Q: The target is a DUF4157 domain-containing protein from Hymenobacter, possibly a single domain of it.

Its sequence: MTDAPLRTWVHSPLARIARLVLGGNARVAMVIGGTVHLSGASRAEFLADPEWVAHERVHLRQYREQGLLPFLYRYLAESARVGYYNNKYEVEAREEARRVVLAQRAGGGPTQP

The starting 71-residue minibinder: DPKRDYQEIKGLLQALAQLVAVAMEQGDYDEEAEKFVKKQFDRLIKLMKKAGISTKGLTFENFIKIFKEAQ

Here is the predicted structure of the unmutated complex.
């Protein structure tokens, strides 16, 4: 289930807007409706970074579990309360991303082509 | 820590931009949503200033205008 192919939208208008606000230098990934919206990175660049992919897969699950707008409201409220780094949704995504990368190194297993 | 400050600003901006874009697209960007978004935007501006990142030209009106024009 967690290894299903990710749907991406490269040069997404929504991701582009966020990137422009950041000054145009950022690589942006935004999970919306089961799709990872990208700006500043190609699909190949995103998929080649297993930690980044695993991080966004956690946000996909969080969206699925809570609904898109309720999750975004809760995410922002949590960031306002304790900051980004200690935000429980980011902690979960970061910890899972690290677990995935460590498991890939430890197993030496092939990734899907 | 400058690296953590930048990551926090980037994450907050990305989530805020997603909320505005999705809410406008779904017809759910009402006055209550705007009050919440403005509060988060003001927090973003404070974080940017603390980190030494220029906020010139980045007003709430200009921020929201980006999303209105993207419709």
């Amino acid at each position: 289930m967690t290894d299903a192919p990710l749907r991406t939208w490269v040069h997404s208008p929504l991701a582009r807007i966020a990137r422009l606000v950041l000054g145009g230098n950022a690589r942006v990934a935004m999970v919306i409706g089961g799709t990872v919206h990208l700006s500043g990175a190609s699909r190949a660049e995103f998929l080649a970074d297993p930690e980044w992919v695993a991080h966004e897969r956690v946000h996909l699950r969080q969206y699925r579990e809570q609904g898109l707008l309720p999750f975004l409201y809760r995410y922002l409220a949590e960031s306002a309360r304790v900051g980004y780094y200690n935000n429980k949704y980011e902690v979960e995504a970061r910890e899972e991303a690290r677990r995935v990368v460590l498991a890939q190194r430890a197993g030496g297993g092939p990734t899907q082509p | 820590d400058p690296k953590r400050d930048y990551q926090e600003i980037k994450g907050l901006l990305q989530a805020l931009a997603q909320l505005v874009a999705v809410a406008m697209e779904q017809g759910d960007y009402d006055e209550e949503a705007e009050k919440f978004v403005k509060k988060q935007f003001d927090r973003l501006i404070k974080l940017m200033k603390k980190a030494g990142i220029s906020t010139k030209g980045l007003t709430f009106e200009n921020f929201i205008k980006i999303f209105k024009e993207a419709q």

What is the site like?

A: It is largely helical and hydrophobic. Target L14, I17, V21 and L22 form one patch, M30 and I32 sit on a strand, and the stretch from L68 to Y85 is rich in leucine and tyrosine. Every structure and effect on binding described here is a computational prediction, not an experimental measurement.

Q: Each design is compared with the best so far, the reference. How does L19W fare?

A: Binder L19, in helix 1, lies against target L72, Y73 and L76. Tryptophan ranks worse, and the binder can no longer be placed reliably. The ring may be too bulky for this spot.

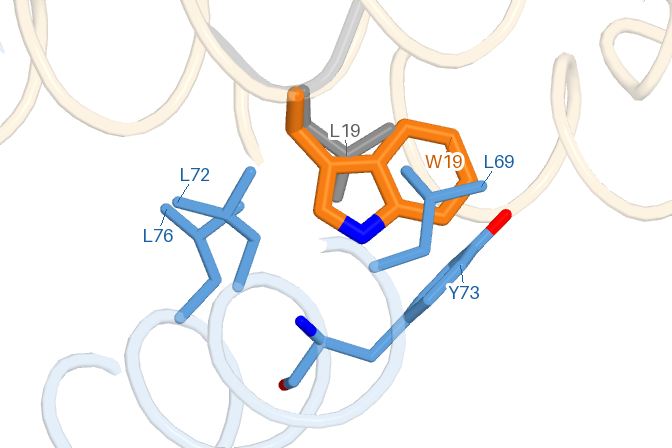
L19W laid onto the reference pose near target L72, Y73 and L76, with the old side chain gray, the new one orange and target residues blue. Dashes in these pictures mark polar contacts in a single prediction; the description keeps to bonds found in a majority of the models.

Q: What about E8W/A70W?

A: E8 in helix 1 touches target Y84, while A70 in helix 3 grazes target I17. The ranking is about the same, so the reference stays. The binder shifts, with W70 reaching target W9, I32, T35 and H37 and W8 finding no steady partner. Losses elsewhere, including binder Q18's hydrogen bond to target Y63, may offset the gains.

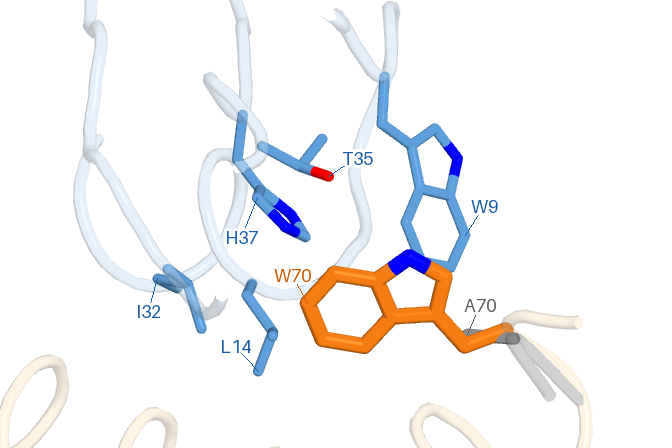
A70W near target W9, I32, T35 and H37, with the old binder laid onto the new pose.

Q: And A15H/Q18A?

A: Both sit in helix 1. A15 contacts target Y75 and L76; Q18 meets target M30, I32 and L72 and hydrogen-bonds to Y63. This design ranks far better and becomes the reference. H15 adds target L72 to its neighbors, while A18 retains only I32 and L72. Histidine may fill spare room as alanine relieves crowding, but their contributions cannot be separated.

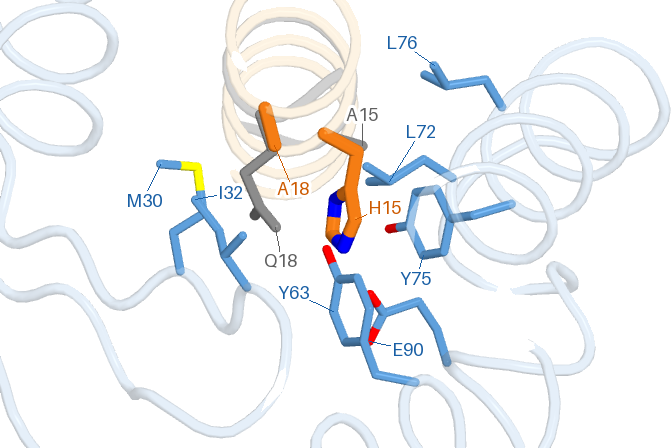
A15H/Q18A among target M30, I32, Y63, L72, Y75 and L76.

Q: What does Q14K/F67V do?

A: Q14 in helix 1 lies along target V28 and M30 and hydrogen-bonds to the backbone of A29. F67 in helix 3 touches target I17. The modelled interface improves, and both mutations carry forward. K14 preserves glutamine's contacts, V67 only brushes target L14 and I17, and binder A70 gains target L14. These contacts don't clearly explain the gain.

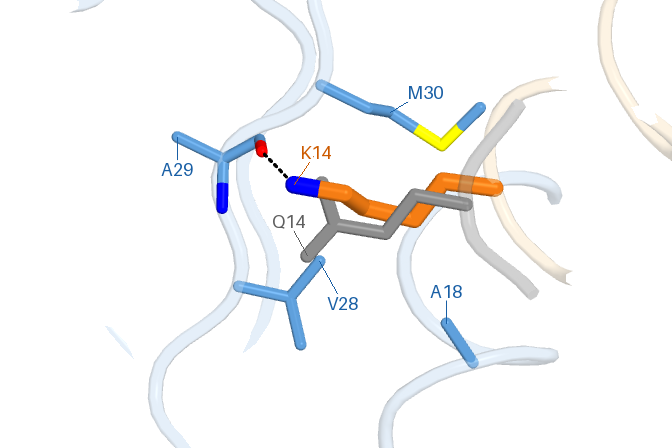
Q14K beside target V28, A29 and M30.

Q: How about H15F/A18F?

A: H15 rests on target L72, Y75 and L76, and binder A18 on target I32 and L72. The calculation strongly disfavors the pair. F15 now meets target F71, L72 and Y75, and F18 reaches H59, L60 and Y63. The binder moves, pulling its R4 and Q7 off target Y85 and Y84. The two rings probably cannot both fit the previous arrangement.

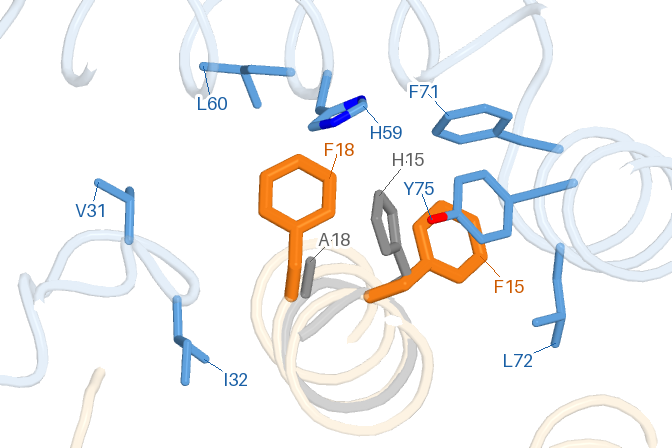
H15F/A18F near target H59, L60, F71, L72 and Y75, with the old binder laid onto the new pose.

Q: What happens with G11F?

A: G11 in helix 1 makes only glancing contact with target Y75 and Y84. The design underperforms in silico. F11 does lean on target Y84, but binder R43 loses a hydrogen bond to target S79. A large ring here may hinder the helix's close approach.

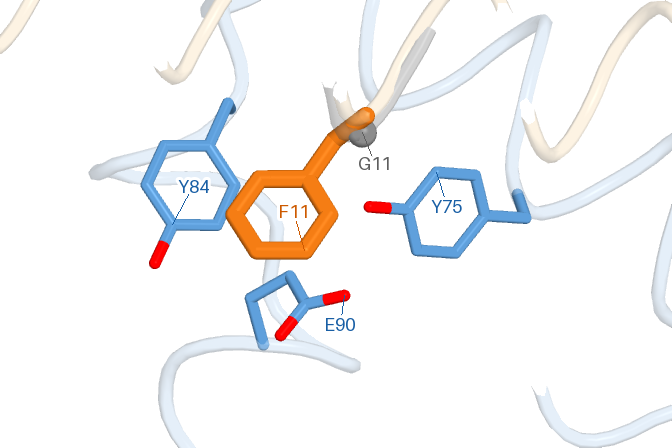
G11F beside target Y75, Y84 and E90.

Q: And with L19H/I66V?

A: L19 nestles among target L72, Y73 and L76, and I66 in helix 3 contacts target I17. This ranks far worse, with no dependable placement of the binder. Polar histidine plausibly suits that greasy patch poorly, although shortening residue 66 could also contribute.

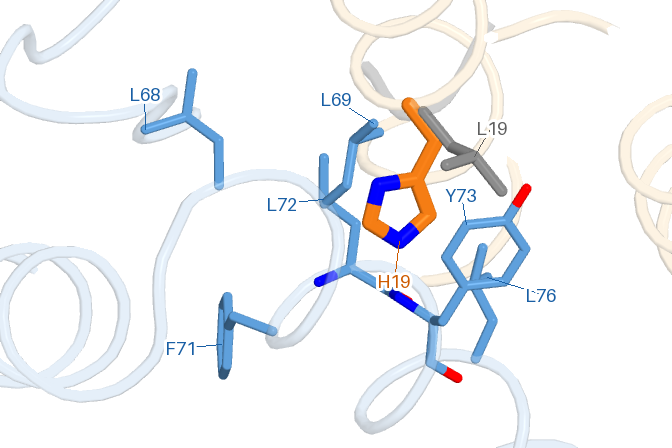
L19H laid onto the reference pose near target L72, Y73 and L76.

Q: What of A17I?

A: Binder A17, in helix 1, scarcely reaches target L14. Isoleucine is favored by the calculation and joins the reference. It spans target L14, I17, A18 and M30, so the branched side chain likely fills a hydrophobic hollow that alanine leaves empty.

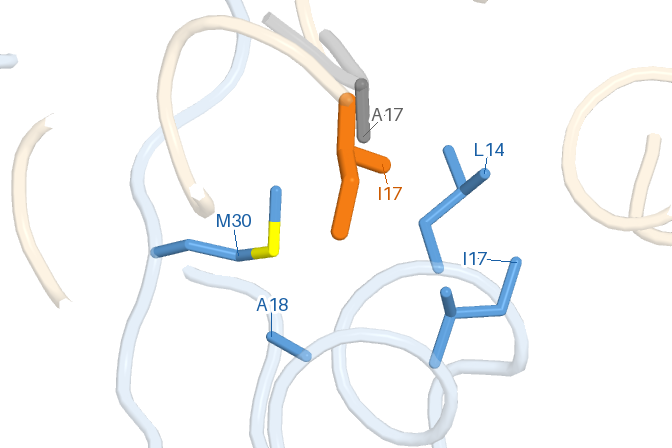
A17I among target L14, I17, A18 and M30.

Q: How does R4M compare?

A: R4, early in helix 1, lies against target Y85. The ranking hardly moves, and arginine stays. Methionine touches the same tyrosine, suggesting that this contact doesn't need a charge.

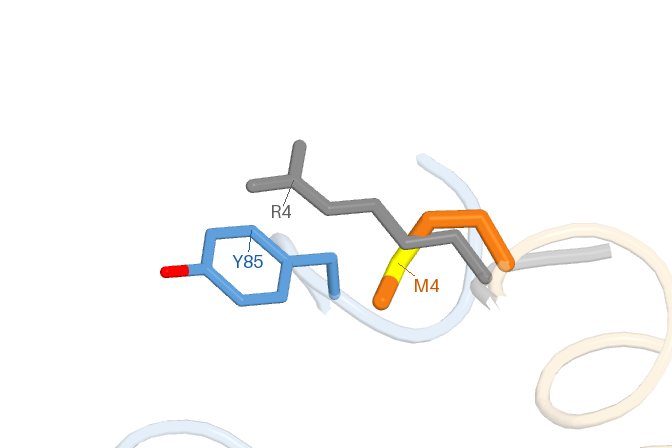
R4M beside target Y85.

Q: And L13V/F36I?

A: L13 in helix 1 contacts target A18, V21 and L22; F36 in helix 2 contacts target Y73 and L76. The result is roughly a tie, and neither is kept. V13 holds the same partners. I36 loses target L76, but binder Q40 picks it up, perhaps compensating.

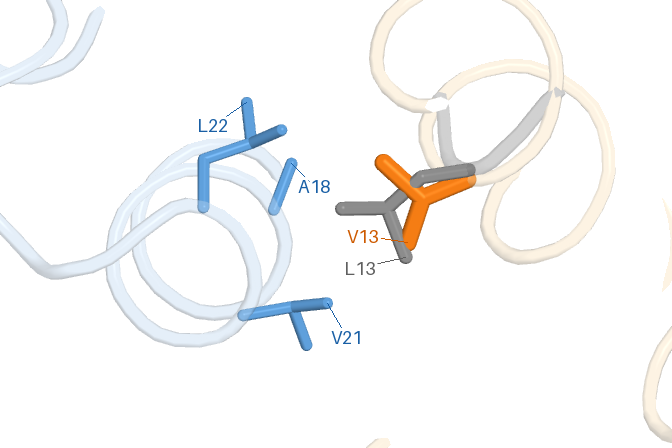
L13V near target A18, V21 and L22.

Q: What does V22M do?

A: V22 in helix 1 meets target L68, L69 and L72. The design ranks level with the reference, which stands. Methionine keeps target L68 and trades the others for I32, apparently an even exchange.

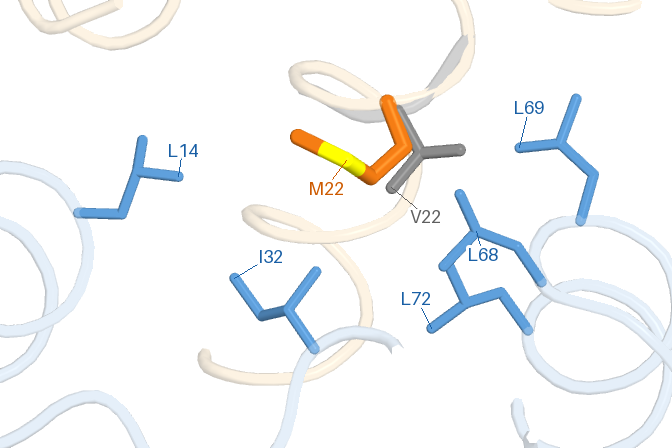
V22M among target I32, L68, L69 and L72.

Q: How about A18L/D28Y?

A: Binder A18 touches target I32 and L72, and the loop residue D28 touches target L69. The modelled interface deteriorates. L18 adds target M30, while Y28 stays on L69. Leucine may crowd the site despite its added contact, though the tyrosine could share the blame.

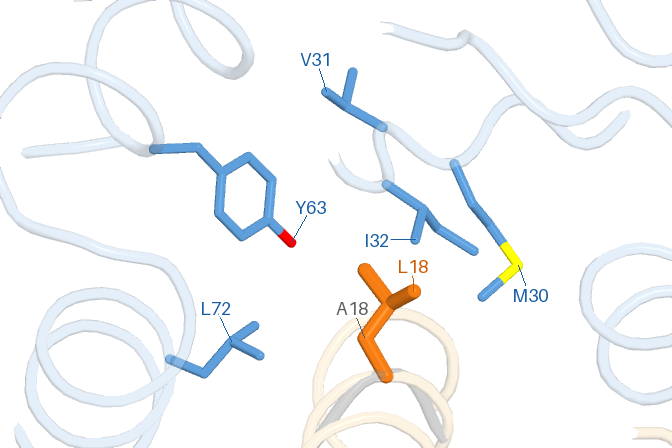
A18L near target M30, I32, Y63 and L72.

Q: What about E8Q?

A: E8 sits against target Y84. The calculation shows no real preference, so glutamate remains. Glutamine keeps that contact, and its lack of charge seems to matter little.

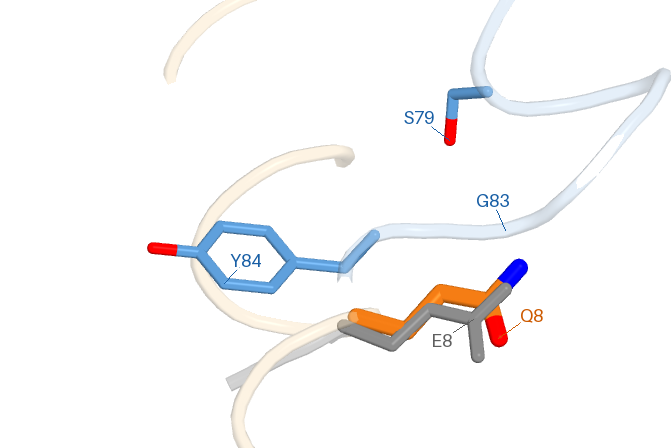
E8Q beside target S79, G83 and Y84.

Q: And Q7L/E8Y?

A: Both helix 1 residues contact target Y84. The pair performs about like the reference and is not adopted. Both replacements retain target Y84, and Y8 adds G83 and a hydrogen bond to the backbone of S79. The contacts don't explain why this brings no benefit.

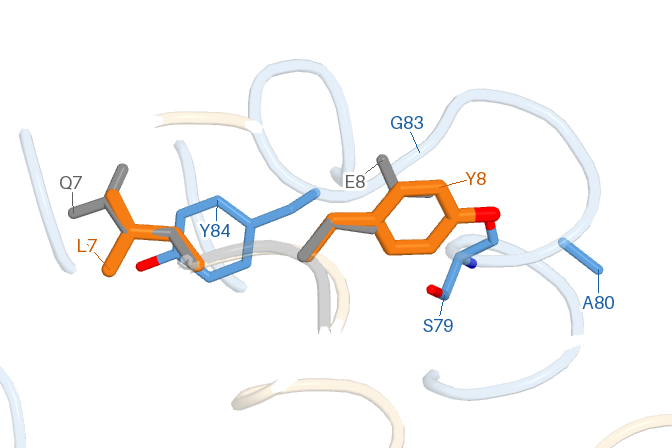
Q7L/E8Y near target S79, G83 and Y84.

Q: How does L58M fare?

A: L58, in a binder loop, touches target V21. The ranking is essentially unchanged, and leucine stays. Methionine makes the same contact, so either hydrophobic chain probably serves.

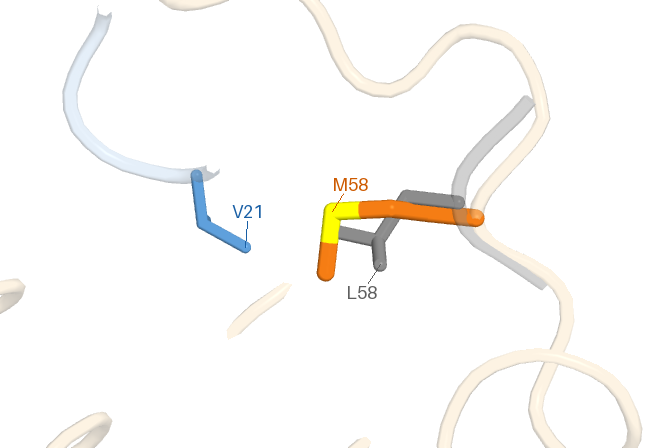
L58M beside target V21.

Q: What happens with L13M/A18L?

A: Binder L13 lies on target A18, V21 and L22, and binder A18 on target I32 and L72. The design underperforms by a wide margin in silico. M13 loses target L22, L18 again adds M30, and binder L58 leaves target V21. Crowding at position 18 would fit the other results there, but no design tests that position alone.

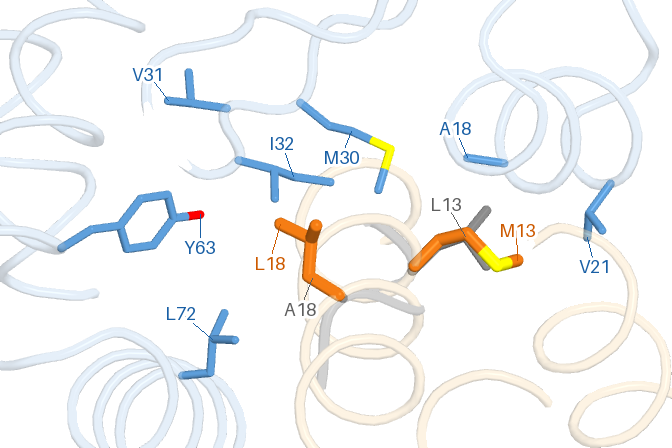
L13M/A18L among target A18, V21, M30, I32 and L72.

Q: Which design ranks highest overall?

A: The one carrying Q14K/A15H/A17I/Q18A/F67V. It ranks far better than the start, and its interface is predicted with confidence.

Its sequence: DPKRDYQEIKGLLKHLIALVAVAMEQGDYDEEAEKFVKKQFDRLIKLMKKAGISTKGLTFENFIKIVKEAQ

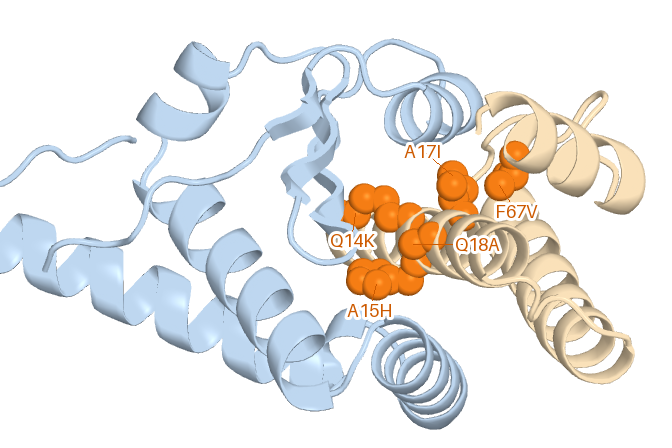
The final complex, with the target pale blue, the binder pale orange and the side chains of Q14K/A15H/A17I/Q18A/F67V as orange spheres.

Q: What does this target want from a binder?

A: The predictions favor a closely fitted, largely hydrophobic face on helix 1. Single mutations support isoleucine at binder position 17, facing target L14, I17, A18 and M30; leucine at 19, facing target L72, Y73 and L76; and glycine over phenylalanine at 11. Paired mutations support histidine at 15 with a small alanine at 18, and lysine at 14, along the target strand, with valine at 67.

Binder positions 4, 7, 8, 22 and 58 tolerate the replacements tried, and 13 and 36 tolerate being trimmed together. The calculation argues against a bulky ring at 11, tryptophan or probably histidine at 19, and larger side chains at 18, though that last inference rests on paired mutations. Added bulk seems to help predicted binding only where the target leaves room for it.